Scientist: Which surface does this 70-residue minibinder cover? The target is a STAS/SEC14 domain-containing protein from Myxococcota.

Target sequence: MSSHDQPPITVEERGELLITTYYGAATDAQYRAHLEEMDALVESNLRDSSRRWAVIVDASRWLKSTARQRQMHAEWMKRHEEMMRGRTAGIAFVIESALVRGGLTAVLWLAPLPCPHVVVKTLDDAIVWCEQKLCEMRMSAAR

Starting binder: SSKSKSYFRGLFFFWIVLNNFDDDDDEENLDLLKEYFDDEEIERYFSVLIKRGVITENNSLVRLFRRRRR

Structure prediction before any mutation:
Amino acid sequence: MSSHDQPPITVEERGELLITTYYGAATDAQYRAHLEEMDALVESNLRDSSRRWAVIVDASRWLKSTARQRQMHAEWMKRHEEMMRGRTAGIAFVIESALVRGGLTAVLWLAPLPCPHVVVKTLDDAIVWCEQKLCEMRMSAAR
Amino acid sequence: SSKSKSYFRGLFFFWIVLNNFDDDDDEENLDLLKEYFDDEEIERYFSVLIKRGVITENNSLVRLFRRRRR
């Protein structure tokens, strides 16, 4: 790890929430390790067919990524997108800049994600929204 | 179409374009975009982001794309 006090990308599993936080720029090795951690979380969730989750991507401190990191992440998502379609209650992006939020929202109108999604200003707003989506998914499954 | 289909392609469009500031290989980034999007889509999405002020027409990736497309 290049930082002993704060890794540049963290993943926290908080109940049914998977919260990824981007604190700073990562080396390619650190980015690969992050995706491997995500692989383990996905595989763990697959073992329980009733398991569902919501994803929060906290990009408020967004820093530059390398082309290699973007390619690694795209390949990771391609490997997992089919499985994630039925298990993900929603994806919330936390972005401080209203301009950037509006841009992402517009692009996602044109090319939507395979699940409910929202772009919000704060982590608290993301948590509230994601908990609602998990509740909705549980109620739908009970019927 | 021969383009790769991914339900996450819009997110990747935005990520590539937003992160393409000054020092990335624009040809590599454009090739990645073209893996998921045809030229009409790329132009449309660039236009949306320009209209919203997220990027400008002077963006190096936009200029490369439009130069190749003519």

Colleague: It covers two helical stretches and the adjoining loops. The binder's first helix lies against target M77, F93 and V100, its third meets target V107 and L110, and polar side chains face target K64 and R70. All structures and binding effects here are computed, not measured. The best design so far serves as the template for the next.

Scientist: What happens with W to E at position 15, N to D at position 19 and Y to I at position 45?

Colleague: Computed binding holds level, so the start remains the template. E15 trades the ring's contacts with target S65, R70 and H73 for a hydrogen bond to H73. D19 adds a salt bridge to target R70, while I45 keeps target L110 but loses A111. Polar gains may offset the lost packing.

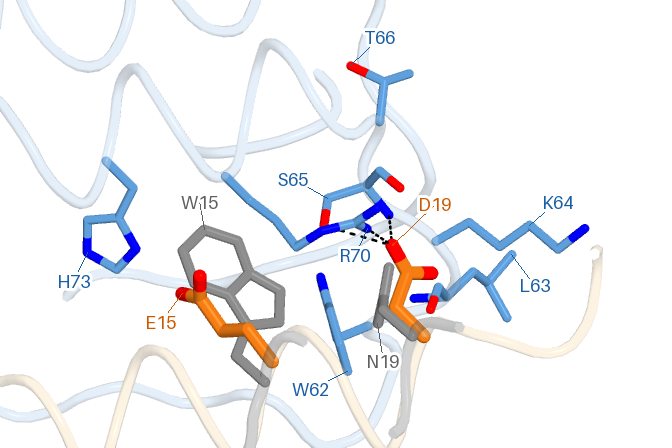
N to D at position 19 and W to E at position 15 near target S65, R70 and H73, with old side chains gray, new ones orange and target residues blue. Only one of the repeated predictions is pictured each time, with dashes for its possible hydrogen bonds; some don't hold up in repeat predictions, and the text doesn't count them.

Scientist: How about G to T at position 10, Y to I at position 45 and V to K at position 54?

Colleague: That is a large predicted loss. Where glycine only grazes the target, T10 meets L108 and L113 and hydrogen-bonds to the A111 backbone. K54 brings a charge beside target L99, G102 and G103. The binder shifts, and its F8 loses target E81, L113 and P114, so the new contacts may come at the cost of the overall fit.

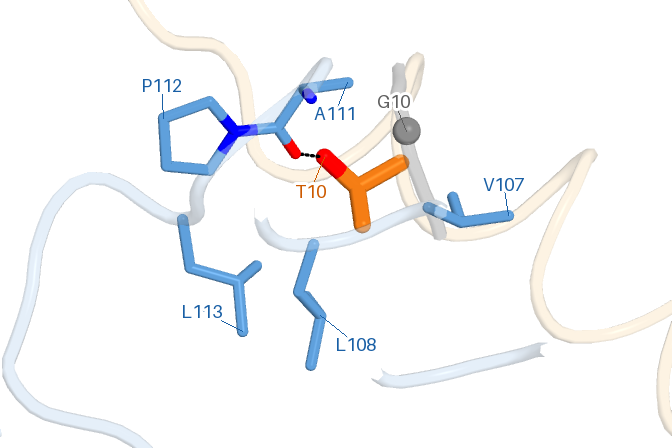
G to T at position 10, near target L108, A111 and L113.

Scientist: And Y to P at position 7, N to S at position 20 and N to D at position 29?

Colleague: This design comes out ahead in the prediction and becomes the template. D29 turns a hydrogen bond with target R70 into a salt bridge, a plausible benefit. P7 stays against target E81 and P114 but gives up R85 and a backbone hydrogen bond. Position 20 has no lasting contact either way.

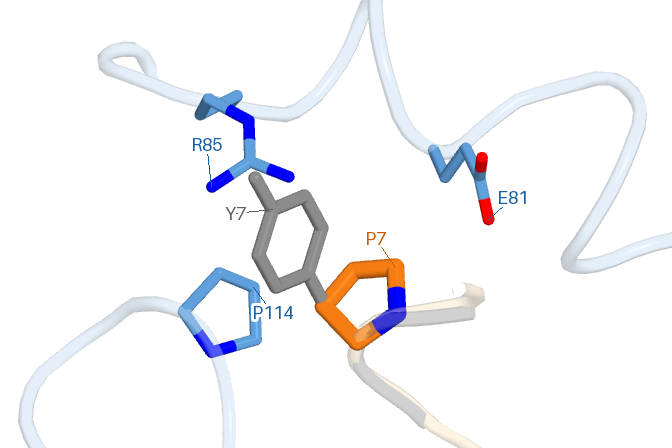
Y to P at position 7, near target E81, R85 and P114.

Scientist: What about G to P at position 10, I to L at position 16 and E to Q at position 28?

Colleague: Predicted binding is essentially unchanged, and the template stays. P10 rests against target A111, L16 preserves the contact with target R70, and Q28 loosens from target A67. Position 10 can apparently accept something besides glycine.

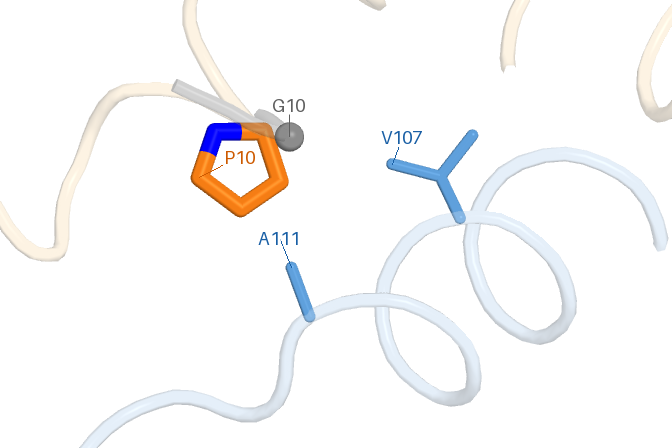
G to P at position 10, near target V107 and A111.

Scientist: And G to D at position 10, E to V at position 28 and D to I at position 29?

Colleague: Computed binding goes down sharply, and the binder cannot be placed reliably, so its new contacts are unknown. I29 cannot keep the salt bridge to target R70, V28 removes another acid, and D10 puts a charge where glycine faces nonpolar target V107, L108 and A111. Any of these could contribute.

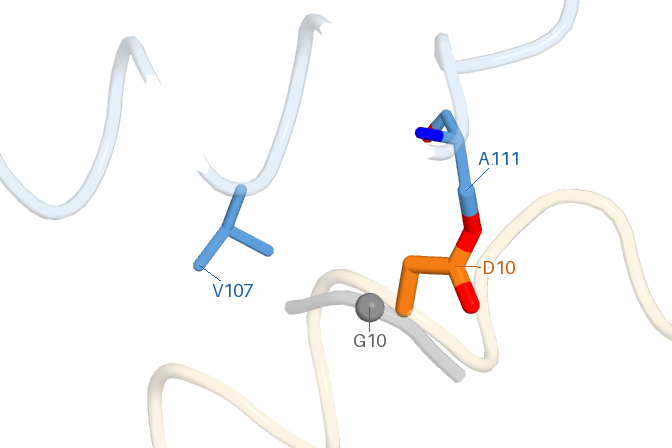
G to D at position 10, with target V107 and A111.

Scientist: How does W to I at position 15 fare, with D to E at position 25 and Y to I at position 45?

Colleague: It is computed to be neutral and is not carried forward. I15 keeps only target R70 from the tryptophan's contacts, and I45 largely withdraws from target L110 and A111. The longer E25 adds a salt bridge to target R70 and a hydrogen bond to the A67 backbone, which may compensate.

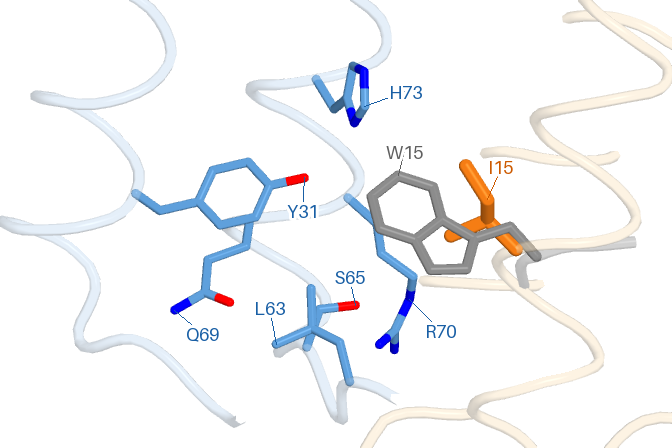
W to I at position 15, near target Y31, S65, R70 and H73.

Scientist: What follows from F to R at position 8, F to M at position 14 and R to L at position 52?

Colleague: They are predicted to diminish binding greatly. R8 keeps target M77 but loses E81, L113 and P114. M14 loses target V100, and L52 only brushes target A106 and its neighbors. Both phenylalanines cover largely nonpolar surface, which a charged or slimmer side chain probably fills less well.

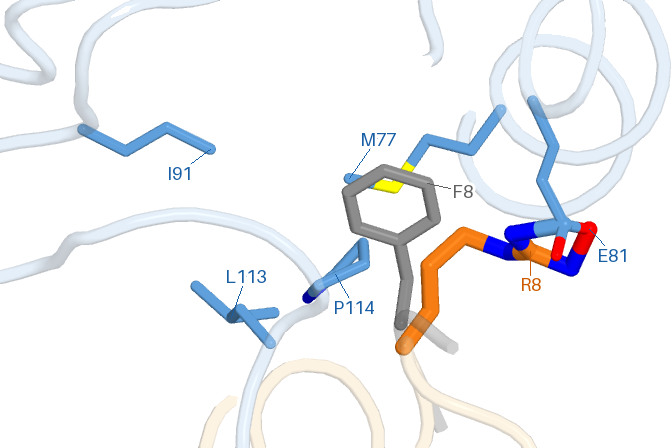
F to R at position 8, near target M77, E81, L113 and P114.

Scientist: And F to W at position 14, Y to Q at position 45 and R to W at position 52?

Colleague: The design falls far behind in the prediction. W14 keeps its contacts and adds target I95 and a hydrogen bond to the V100 backbone. However, Q45 loses target A111 and the hydrogen bond to the L110 backbone, and W52 leaves target A106. Those losses may dominate, though the contacts don't fully explain so large a drop.

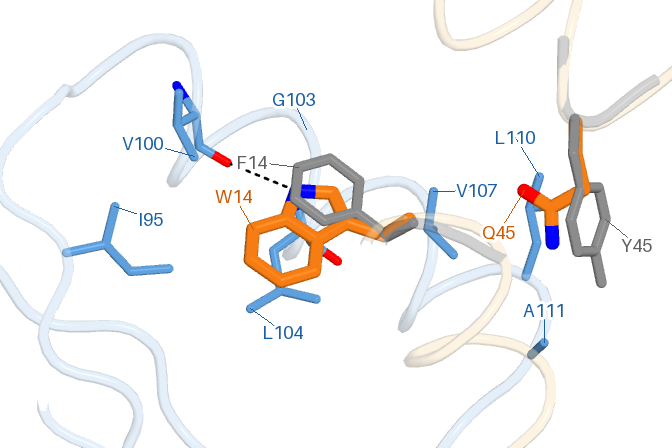
F to W at position 14 and Y to Q at position 45, near target V100, V107 and L110.

Scientist: What about F to I at position 12, W to M at position 15 and F to D at position 21?

Colleague: Together they give a predicted gain and form the new template. D21 makes a salt bridge with target K64, which the phenylalanine merely leans on. Flexible M15 keeps target R70 and H73, exchanging Y31 and S65 for W62. I12 retains target A74 and M77 but loses H73. Charge pairing could help, although no replacement is tested alone.

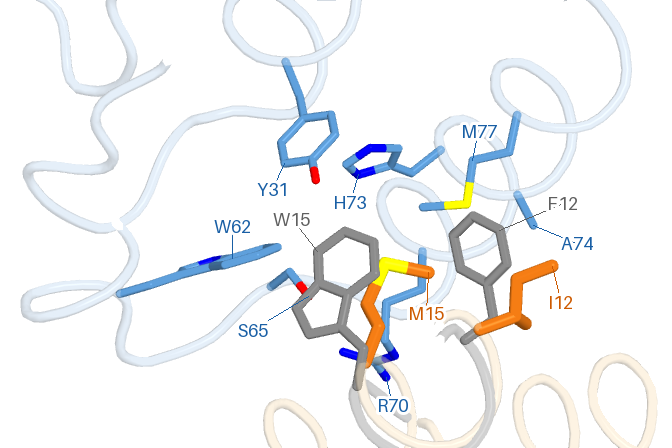
W to M at position 15 and F to I at position 12, near target W62, R70, H73 and M77.

Scientist: And L to I at position 11, R to L at position 52 and R to K at position 63?

Colleague: The prediction shows no real change, so the template stands. I11 adds target L108 and L113 to M77 and F93, while L52 loosens from target A106. Binder position 63 makes no stable contact. Since L52 is tolerated here, its earlier design probably suffers more from the phenylalanine replacements.

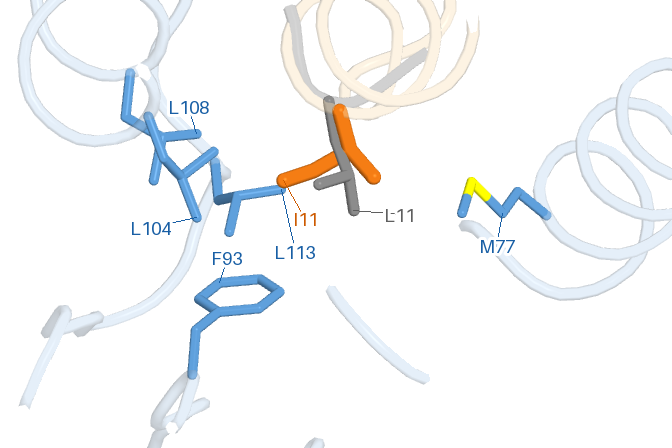
L to I at position 11, near target M77, F93, L108 and L113.

Scientist: Suppose L to I at position 11 comes with L to M at position 18 and Y to L at position 45?

Colleague: That combination is computed to be favorable and takes over as the template. I11 again reaches target L108 and L113. M18 keeps target V100, adds W62 and forms a backbone hydrogen bond with K64. L45 holds target V107 and L110 while losing A111. Nonpolar side chains seem to fit this nonpolar surface better as a set.

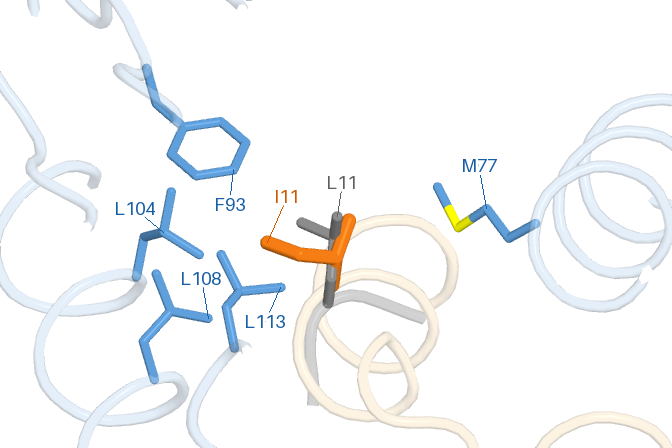
L to I at position 11, with target M77, F93, L104, L108 and L113.

Scientist: How about I to V at position 16, D to E at position 25 and T to S at position 56?

Colleague: Computed binding barely moves, and nothing is adopted. The shorter V16 pulls back from target R70. In this template D25 already bonds to target R70 and the A67 backbone, so E25 adds only T66. Position 56 has no persistent contact.

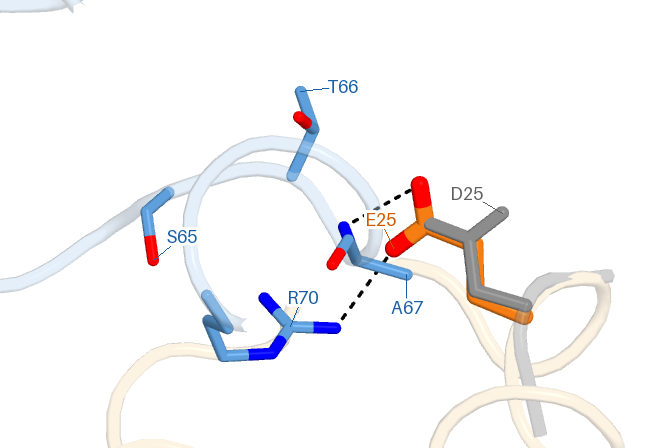
D to E at position 25, near target T66, A67 and R70.

Scientist: And I to V at position 16 and D to E at position 25, with E to D at position 28?

Colleague: This design ties with the template in the prediction, and the template stays. V16 and E25 behave as before, and the shorter D28 only skims target A67. Acid length seems to matter little here, with the salt bridge to target R70 preserved.

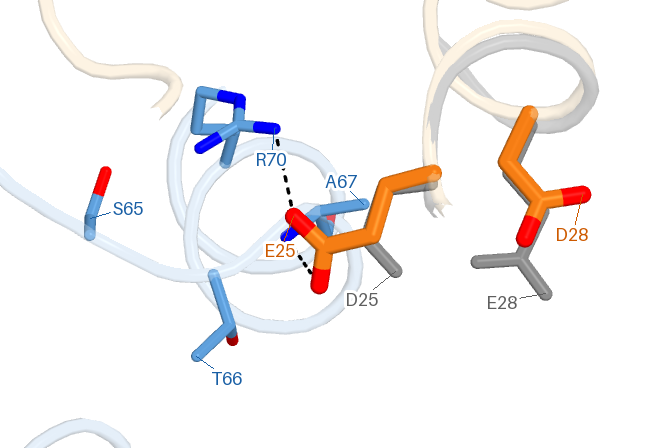
D to E at position 25 and E to D at position 28, near target T66, A67 and R70.

Scientist: What about L to F at position 32, L to A at position 45 and L to Y at position 49?

Colleague: They are computed to be unfavorable. Small A45 no longer reaches target V107 and L110, a likely cost. F32 keeps target Q71 and A74. Y49 keeps target G103 and V107 and adds a hydrogen bond to the G103 backbone, but its bulk could also matter, as binder F14 loses V107.

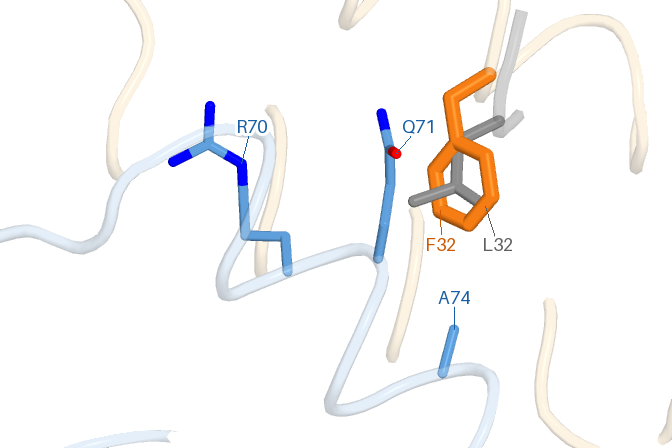
L to F at position 32, near target R70, Q71 and A74.

Scientist: And L to F at position 32 with D to S at position 21 and R to N at position 44?

Colleague: Predicted binding stays about the same, as does the template. F32 keeps the same partners, which points to positions 45 and 49 for the previous loss. Position 44 hardly meets target L110 either way. S21 lies against target K64 just as D21 does in this template, where that salt bridge is already absent.

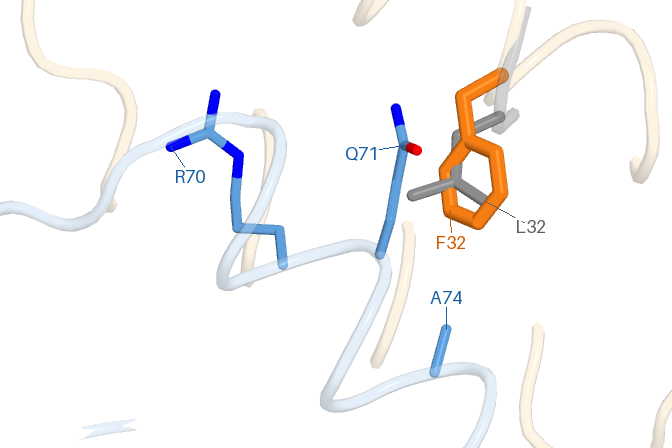
L to F at position 32, with target R70, Q71 and A74.

Scientist: What if we restore starting residues, with P to Y at position 7, I to L at position 11 and S to N at position 20?

Colleague: There is no clear predicted gain or loss, so the template is kept. Y7 adds hydrogen bonds with target E81 and E82, L11 loses target L108 and L113, and N20 loses a backbone hydrogen bond with target K64. These effects may cancel, or the earlier gains may owe more to the accompanying replacements.

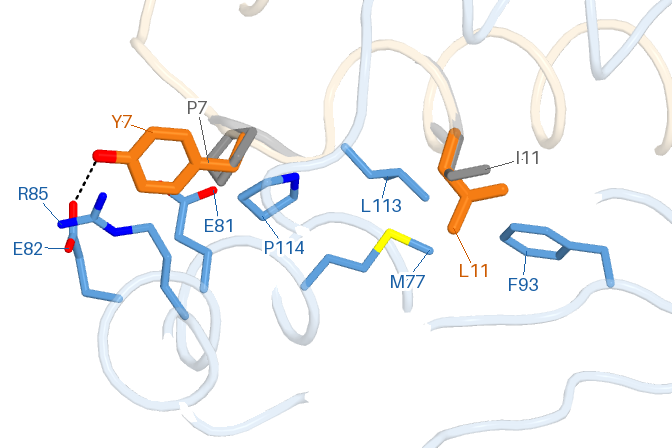
P to Y at position 7 and I to L at position 11, near target E81, E82, F93 and L113.

Scientist: And N to V at position 19, S to E at position 20 and D to Y at position 25?

Colleague: Computed binding goes down. V19 touches target R70 but loses the hydrogen bonds with W62, S65 and R70. E20 loses the backbone bond with target K64, and Y25 gives up both target A67 and the R70 salt bridge. Dismantling this polar network probably accounts for the loss.

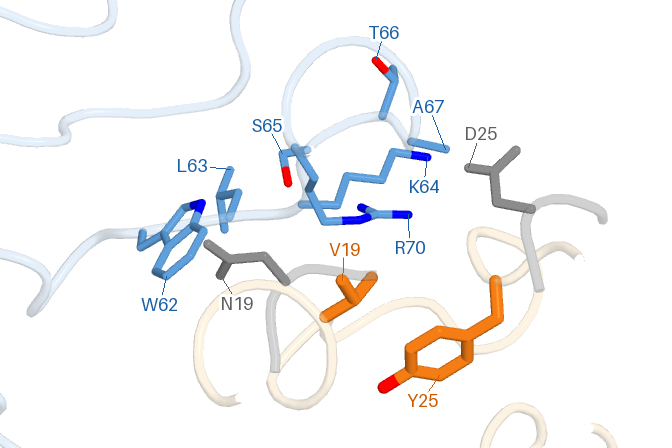
N to V at position 19 and D to Y at position 25, near target W62, S65, A67 and R70.

Scientist: Which design is best overall?

Colleague: It is the template carrying P7, I11, I12, M15, M18, S20, D21, D29 and L45. It comes out far ahead of the start in the prediction, with a confidently modelled interface.

Final binder: SSKSKSPFRGIIFFMIVMNSDDDDDDEEDLDLLKEYFDDEEIERLFSVLIKRGVITENNSLVRLFRRRRR

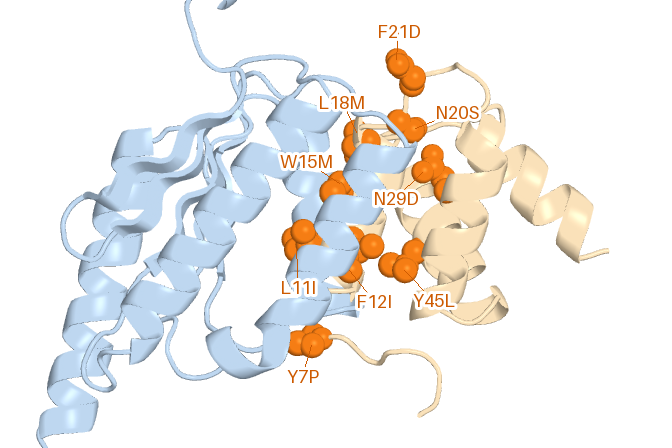
The whole final complex, with the target pale blue, the binder pale orange and side chains that differ from the start as orange spheres.

Scientist: So what does this target want from a binder?

Colleague: The predictions favor a nonpolar core with a polar edge, though grouped replacements leave individual effects uncertain. In the core, they favor binder F8 against target M77 and L113, and binder F14 against target V100, L104 and V107. Medium-sized nonpolar side chains suit binder positions 11, 12, 15 and 18, and leucines at 45 and 49 cover target V107, with L45 also reaching L110.

At the edge, they favor acids at binder positions 25 and 29 to pair with target R70, and a hydrogen-bonding residue such as N19 beside target S65. Glycine or proline is tolerated at binder position 10.

The replacements to avoid are those seen only in designs with predicted losses, chiefly threonine or aspartate at 10, a positive charge at 8 or 54, methionine or tryptophan at 14, alanine or glutamine at 45, and uncharged, hydrophobic side chains at 19, 25 or 29.